# Substitutions in a nanobody against a DUF1659 domain-containing protein

The target is a DUF1659 domain-containing protein from Bacillaceae.

Target sequence: MNEAVFTRLSLTFLTGVDEKGNEVYQSRHFRNVKPGASNEALFTTAQSLASLQPYDLDKVERNNTYELYE

Starting nanobody, numbered sequentially along the chain: QVQLVESGGALVQPGGSLRLSCAASGFTFPILADSWYRQAPGKEREWVAAILAITGKTSYEDSVKGRFTISRDDARNTVYLQMNSLKPEDTAVYYCARKVLRGWESYQYWGQGTQVTVSS

Modelled complex:
Amino acid sequence: MNEAVFTRLSLTFLTGVDEKGNEVYQSRHFRNVKPGASNEALFTTAQSLASLQPYDLDKVERNNTYELYE
Amino acid sequence: QVQLVESGGALVQPGGSLRLSCAASGFTFPILADSWYRQAPGKEREWVAAILAITGKTSYEDSVKGRFTISRDDARNTVYLQMNSLKPEDTAVYYCARKVLRGWESYQYWGQGTQVTVSS
Repeated sequence: MNEAVFTRLSLTFLTGVDEKGNEVYQSRHFRNVKPGASNEALFTTAQSLASLQPYDLDKVERNNTYELYE
Repeated sequence: QVQLVESGGALVQPGGSLRLSCAASGFTFPILADSWYRQAPGKEREWVAAILAITGKTSYEDSVKGRFTISRDDARNTVYLQMNSLKPEDTAVYYCARKVLRGWESYQYWGQGTQVTVSS
């Protein structure tokens, strides 16, 4: 795989549980993340961002975009 | 070692009350939510109540709303289910569950269960 050209950091928060027991989520996305950032740096950043809002952090995702070459 | 241990299950008459306890130990991950589930003989395990860690927001399954109350005592690391106006339909094994952030995503741990029987 070539190096990623774009990286997005996504945080998913647990905001509630409905009357049927289904979990309710809200996500936040950060698009201008350096593609070379380590997973450890992204996780630390996500935890810091989560500390600034009132919901529990449920999941942290990294989404990389690659250009295809021959 | 993470552990959830339920207690307080008993045989009780219809209309009675019972308080279940779920003692938690060994948890080092951030807690997201605590829940109670129940499973009656021959049925699937069903959700009963939940309490979110940061906000303290509670939610209840329709058939227990107004009769059951979930609460948490952080100093004792214990989750409670106060059950009032008990009905025979409430007969089940009751399980507590704890959802935590383990690494990059959440994970749920389960207790072993405590038996509640409501009959004359």

Structures and outcomes alike are computed, with a score for the predicted interface standing in for laboratory measurement.

## 1. p.Leu32Arg

The first candidate, p.Leu32Arg in CDR1, is inferior to the starting design by the score. The binder's Leu32 rests against target Asp56 and Asp58, so a positive charge looks like a natural partner. With arginine, however, the nanobody has no reliable predicted placement. The long side chain may lack the room to make use of those carboxylates. The starting sequence remains the working design.

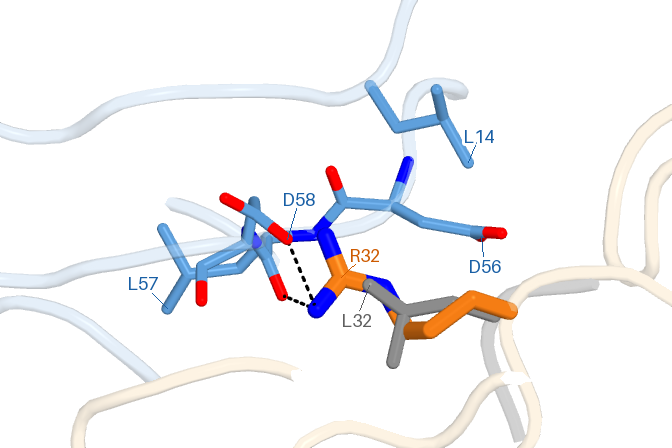
Close-up of p.Leu32Arg, with the old side chain in gray, the new one in orange, and target Leu14, Asp56, Leu57 and Asp58 in blue. Dashes in these pictures mark polar contacts in a single prediction; a bond that most other predictions lack is treated as absent in the text.

## 2. p.Leu101Trp

In CDR3, p.Leu101Trp also scores as inferior. The leucine lies against target Leu57 and Asp58. Tryptophan keeps the position hydrophobic, but its broad, rigid ring may fit poorly where a compact, branched group sat. The modelled complex is too uncertain to confirm this, and leucine stays.

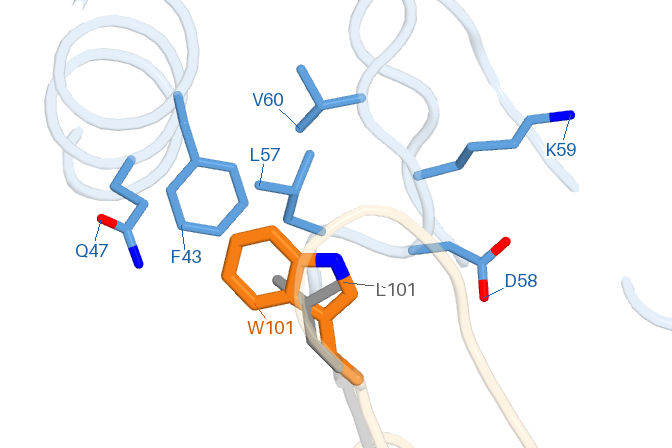
The p.Leu101Trp substitution beside target Phe43, Gln47 and Leu57 through Val60.

## 3. p.Leu32His/p.Ile54Leu/p.Lys57Ala

By the score, p.Leu32His/p.Ile54Leu/p.Lys57Ala is far inferior to the working design. Beforehand, binder Leu32 and the CDR2 residue Ile54 both lean on target Asp56, while binder Lys57 only grazes target Thr15. Reshaping two neighbors of the same aspartate could unsettle that patch, but the candidate has no dependable pose, and the three effects cannot be separated. None is kept.

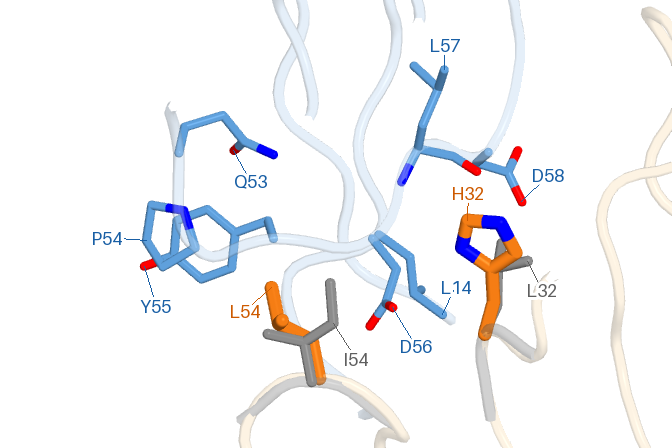
The p.Leu32His/p.Ile54Leu substitutions laid onto the earlier design's pose, with target Leu14 and Gln53 through Asp58.

## 4. p.Ile31Asn/p.Leu32Lys/p.Leu52Val

Combining p.Ile31Asn/p.Leu32Lys/p.Leu52Val gives a markedly inferior score. Binder Ile31 hardly reaches target Asp56, whereas Leu52 in CDR2 covers target Leu14, Thr15 and Gly16. Valine would shorten that reach, and lysine again puts a long, charged side chain at position 32. Either might matter, but the prediction settles on no clear arrangement. The working design is unchanged.

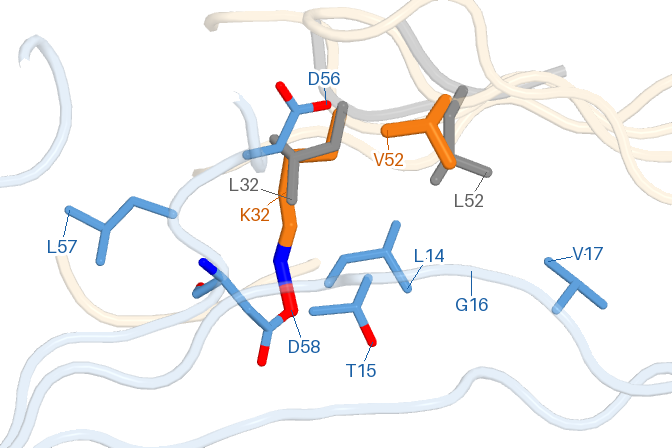
View of p.Leu32Lys/p.Leu52Val with target Leu14 through Val17 and Asp56 through Asp58.

## 5. p.Gln108Tyr

The CDR3 substitution p.Gln108Tyr is superior by the score. Glutamine has no consistent partner on the target, while tyrosine forms a hydrogen bond to target Glu23, a strand residue already paired with binder Lys99. The ring probably holds its hydroxyl farther out, and more steadily, than the flexible glutamine holds its amide. Tyr108 enters the working design.

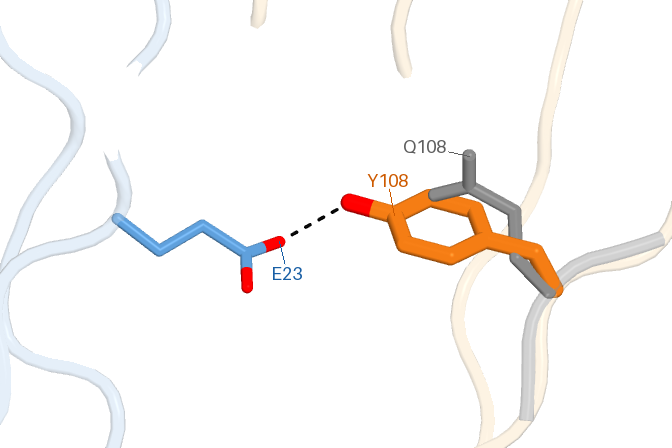
Close-up of p.Gln108Tyr with target Glu23.

## 6. p.Ile54Lys

With p.Ile54Lys, the candidate scores as superior to the working design that now carries Tyr108. Isoleucine sits against target Pro54 and Asp56 and makes a backbone hydrogen bond to the latter. Lysine preserves these contacts, adds packing against target Tyr55, and donates hydrogen bonds to the backbone of target Ala50, Gln53 and Tyr55.

Here a target helix gives way to a loop, the sort of place where carbonyl oxygens are left available. Lysine plausibly suits it because its methylenes can still pack while its ammonium group reaches those oxygens. A contact between binder Leu32 and target Leu14 drops out, but Lys54 is carried forward.

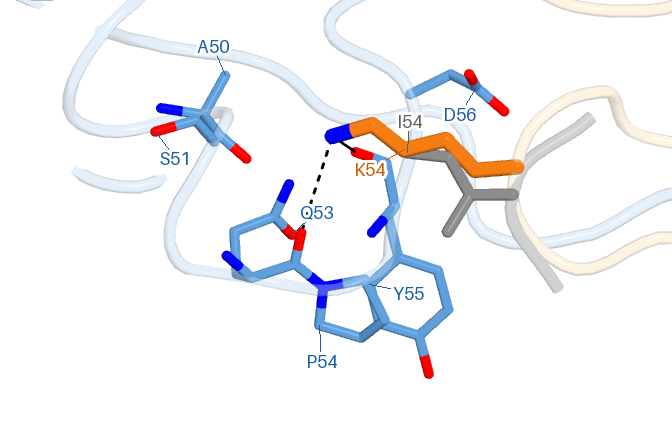
The p.Ile54Lys substitution among target Ala50, Ser51 and Gln53 through Asp56.

## 7. p.Leu32Phe/p.Leu52Asn/p.Lys57Gln

The score rates p.Leu32Phe/p.Leu52Asn/p.Lys57Gln as far inferior, so it is set aside. Phenylalanine brings a bulky ring to the position beside target Asp56 and Asp58, and asparagine puts a polar amide where leucine covered target Leu14 through Gly16. Binder Lys57 had little contact to lose. Crowding and lost hydrophobic packing are both reasonable guesses, with no trustworthy complex to decide between them.

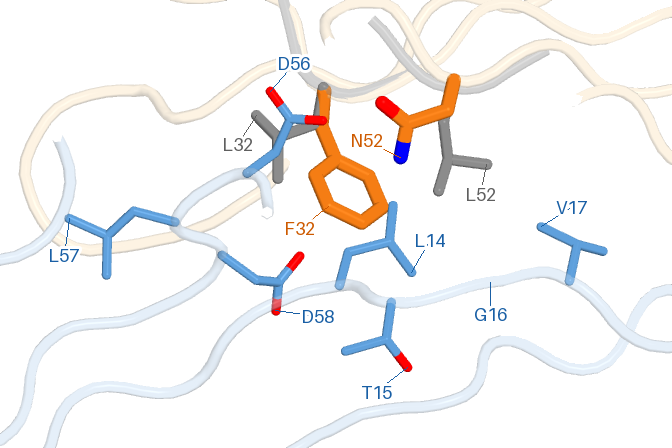
The p.Leu32Phe/p.Leu52Asn substitutions superimposed on the earlier design's pose, with target Leu14 through Val17 and Asp56 through Asp58.

## 8. p.Ser106Tyr

On its own, p.Ser106Tyr makes the design greatly inferior by the score. This CDR3 serine holds target Asp58 closely, through a hydrogen bond between the main chains, a side-chain hydrogen bond and direct packing. Tyrosine also has a hydroxyl, but carries it much farther from the backbone, and its ring would probably push the chains apart. The candidate cannot be placed with confidence, and serine is retained.

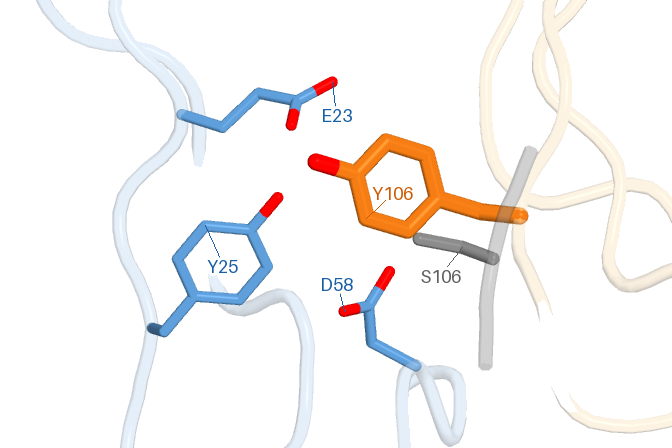
Close-up of p.Ser106Tyr with target Glu23, Tyr25 and Asp58.

## 9. p.Leu101Tyr

The p.Leu101Tyr candidate is far inferior by the score. In the working design, Leu101 touches target Leu57; tyrosine keeps that contact and extends to target Phe43 and Asp58. The added contacts do not explain the decline. Taken with the tryptophan result, it suggests that a large aromatic group fits this position poorly, even when it touches more of the target. Leucine stays.

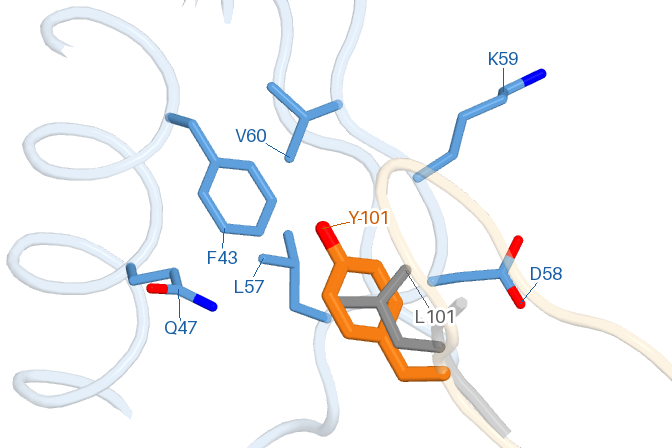
View of p.Leu101Tyr with target Phe43, Gln47 and Leu57 through Val60.

## 10. p.Leu32His

Tested alone, p.Leu32His scores as far inferior and is not adopted. Leucine contacts target Asp56 and Asp58, whereas histidine lies against Asp56 and Leu57 and hydrogen-bonds to the Leu57 backbone. Meanwhile, binder Lys54 loses its packing and hydrogen bond with target Tyr55, along with its backbone hydrogen bond to target Asp56. Accommodating the imidazole in CDR1 seems to disturb CDR2, at a cost that the new bond does not repay.

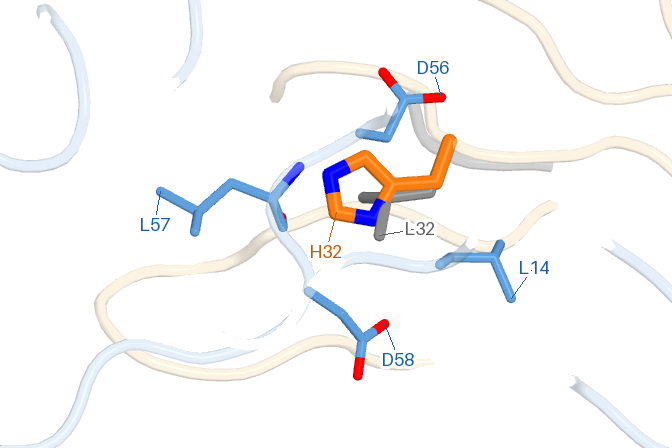
The p.Leu32His substitution beside target Leu14, Asp56, Leu57 and Asp58.

## 11. p.Gly103Trp/p.Trp104Val/p.Tyr108Lys

Changing CDR3 with p.Gly103Trp/p.Trp104Val/p.Tyr108Lys yields a much inferior score. The new Trp103 rests on target Phe43, which glycine scarcely reached. Val104 keeps the packing on target Phe43 and Val60 and the main-chain bond to Val60, but loses target Asn39. Lys108 replaces tyrosine's contacts with target Glu23 with a salt bridge.

Elsewhere, binder Lys54 lets go of target Tyr55, and binder Glu105 of target Lys59. These losses hint at a wider shift in the interface, though no single substitution can be blamed. All three are dropped.

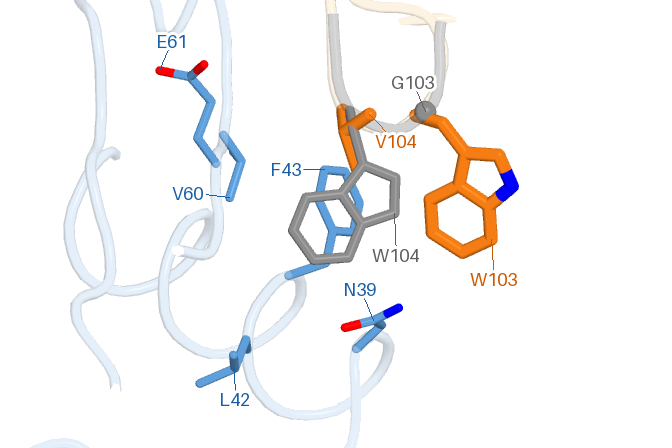
Close-up of p.Gly103Trp/p.Trp104Val with target Asn39, Leu42, Phe43, Val60 and Glu61.

## 12. p.Trp104Phe

By the score, p.Trp104Phe is about level with the working design. Phenylalanine still meets Asn39 and Phe43 on the target helix and keeps the main-chain bond to target Val60, though it no longer packs against that residue. Binder Leu101 gains contact with target Phe43, while binder Tyr108 loses its packing on target Glu23 and binder Asp62 approaches the like-charged target Glu19. The smaller ring appears sufficient, but with no clear advantage, Trp104 remains.

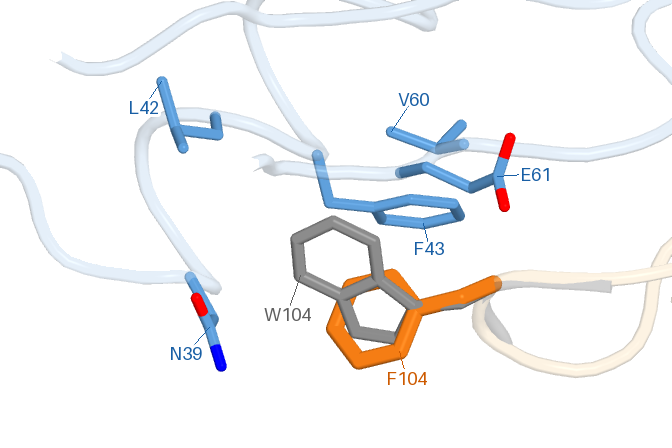
The p.Trp104Phe substitution with target Asn39, Leu42, Phe43, Val60 and Glu61.

## 13. p.Lys54Leu/p.Trp104Arg/p.Glu105Lys

The candidate p.Lys54Leu/p.Trp104Arg/p.Glu105Lys proves far inferior by the score and is discarded. Leucine cannot supply the side-chain hydrogen bonds that Lys54 makes to the target backbone. Arginine brings charge to the position facing target Phe43 and Val60, and Lys105 could repel target Lys59, which the glutamate touched. Each is a plausible liability, but the predicted pose is too doubtful to tell which matters.

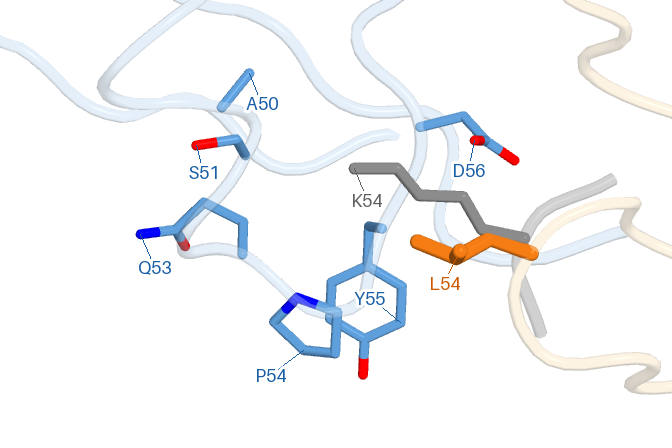
View of p.Lys54Leu with target Ala50, Ser51 and Gln53 through Asp56.

## 14. p.Ile31Asn

The score is essentially unchanged by p.Ile31Asn. Both side chains only brush target Asp56, so exchanging a hydrophobic group for a polar one has little to act on. This suggests that candidate 4 suffered mainly from its other substitutions, although the background has since changed. The working design keeps Ile31.

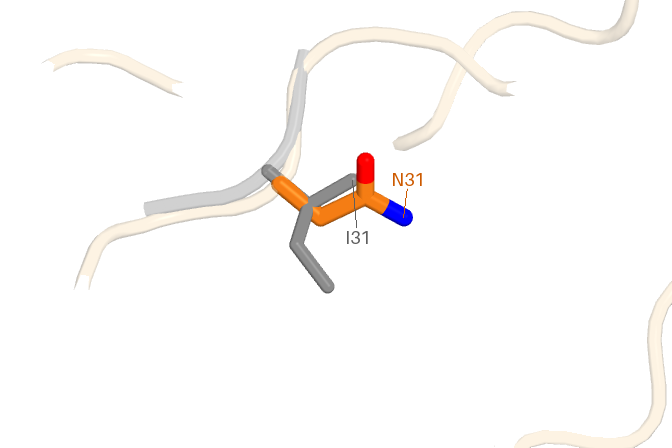
Close-up of p.Ile31Asn, with no target residue near enough to be drawn.

## 15. p.Lys99Phe

A sharply inferior score follows from p.Lys99Phe. Lys99 in CDR3 forms salt bridges with target Glu23 and Asp58 and a hydrogen bond with target Tyr25, linking separate strands. Phenylalanine can do none of this and would probably leave the acidic groups facing a nonpolar ring. No convincing complex emerges, and the lysine is kept.

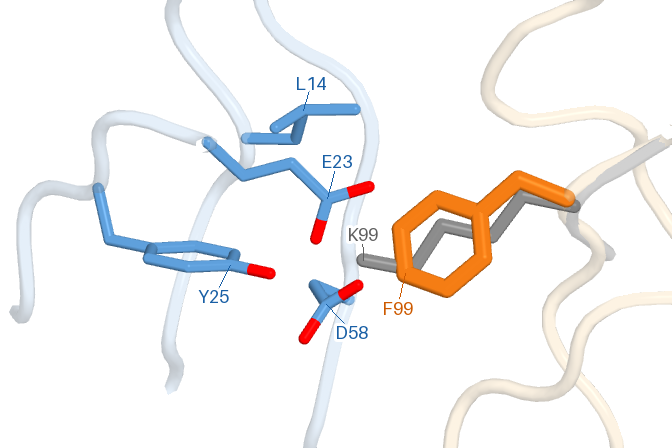
The p.Lys99Phe variant laid onto the earlier design's pose, with target Leu14, Glu23, Tyr25 and Asp58.

## 16. p.Leu32Val/p.Ala53Ser/p.Trp104Phe

Together, p.Leu32Val/p.Ala53Ser/p.Trp104Phe are superior by the score. Val32 sits against target Leu14 and Asp56, where leucine met Asp56 and Asp58. Ser53 makes a backbone hydrogen bond to target Asp56, which alanine only skimmed. Phe104 preserves tryptophan's contacts with target Asn39, Phe43 and Val60, including the main-chain bond. In addition, binder Thr55 reaches target Pro54 and binder Ser106 gains a hydrogen bond to the target Asp58 backbone, while binder Tyr108 loses its packing on target Glu23.

Since p.Trp104Phe alone is neutral, the gain probably involves Val32, Ser53 or the combination, perhaps through closer seating around target Asp56. All three join the working design.

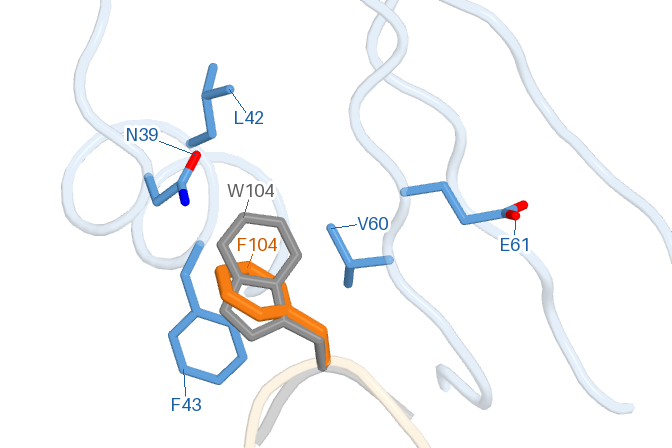
Close-up of p.Trp104Phe in this candidate, with target Asn39, Leu42, Phe43, Val60 and Glu61.

## 17. p.Ala50Phe/p.Lys57Asn/p.Leu101Trp

Against the updated working design, p.Ala50Phe/p.Lys57Asn/p.Leu101Trp is far inferior by the score. Binder Ala50 already touches target Val17 with just a methyl group, so a phenyl ring may not fit. Binder Lys57 lies at the fringe, near target Thr15 and Gly16, and tryptophan at 101, facing target Leu57, was unfavorable alone. The placement is uncertain and the loss cannot be apportioned. None is carried forward.

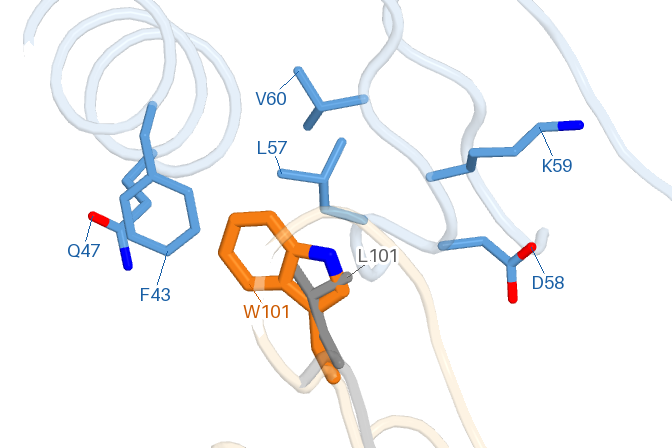
View of p.Leu101Trp with target Phe43, Gln47 and Leu57 through Val60.

## 18. p.Leu101Tyr

Repeated in the new background, p.Leu101Tyr scores as inferior. Leucine contacts only target Leu57, whereas tyrosine spreads across target Phe43 and Leu57 through Val60. Binder Leu52 picks up target Gly16, but binder Phe104 loses its packing on target Asn39 and Val60. The tyrosine may compete with Phe104 here, consistent with the poor showing of large rings at 101 throughout. Leu101 is retained.

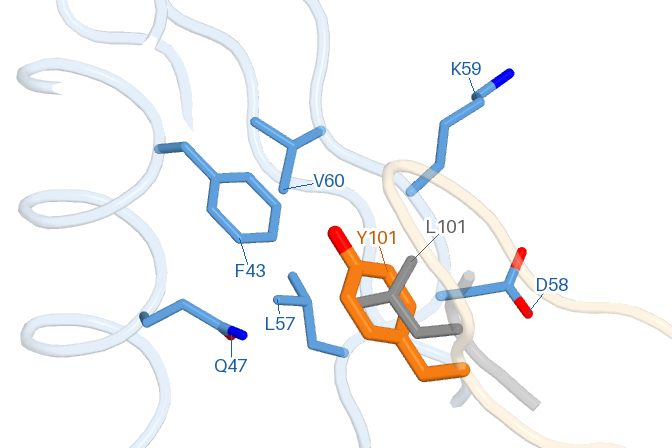
The p.Leu101Tyr substitution beside target Phe43, Gln47 and Leu57 through Val60.

## The resulting design and what the target favors

The best design overall is candidate 16, which differs from the start by p.Leu32Val/p.Ala53Ser/p.Ile54Lys/p.Trp104Phe/p.Gln108Tyr. It is far superior to the start by the score, and its interface is predicted with confidence.

Final sequence: QVQLVESGGALVQPGGSLRLSCAASGFTFPIVADSWYRQAPGKEREWVAAILSKTGKTSYEDSVKGRFTISRDDARNTVYLQMNSLKPEDTAVYYCARKVLRGFESYYYWGQGTQVTVSS

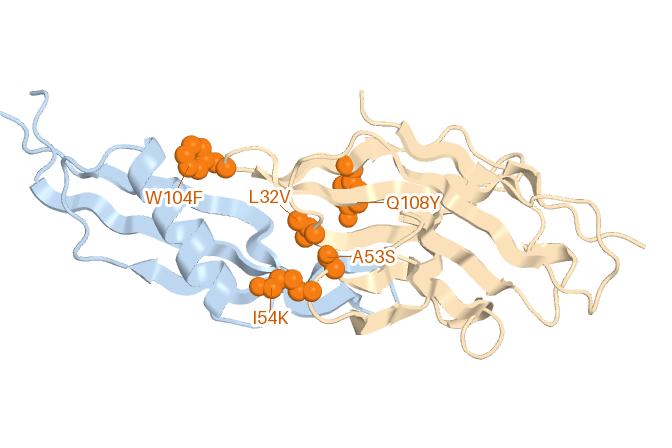
The whole final complex, with the target in pale blue, the binder in pale orange and the side chains that differ from the start as orange spheres.

The predictions favor well-placed hydrogen-bond donors on the binder: Lys54 at the target backbone from Ala50 to Tyr55, Lys99 between target Glu23 and Asp58, Tyr108 reaching target Glu23, and a small Ser106 against target Asp58. At binder position 104, phenylalanine and tryptophan serve about equally against target Asn39 and Phe43, with the main chain bonded to target Val60. Binder Trp47, Ala50, Leu52 and Ser59 cover the target stretch from Leu14 to Gly21, although none is varied alone.

Compact aliphatic side chains are favored at binder positions 32 and 101: valine or leucine at the first, leucine at the second. The predictions argue against rings at 32, 99, 101 and 106, and against a long, positive side chain at 32 despite the nearby aspartates. Extra contacts alone do not ensure better predicted binding, especially when they come at the expense of those the neighboring residues already make.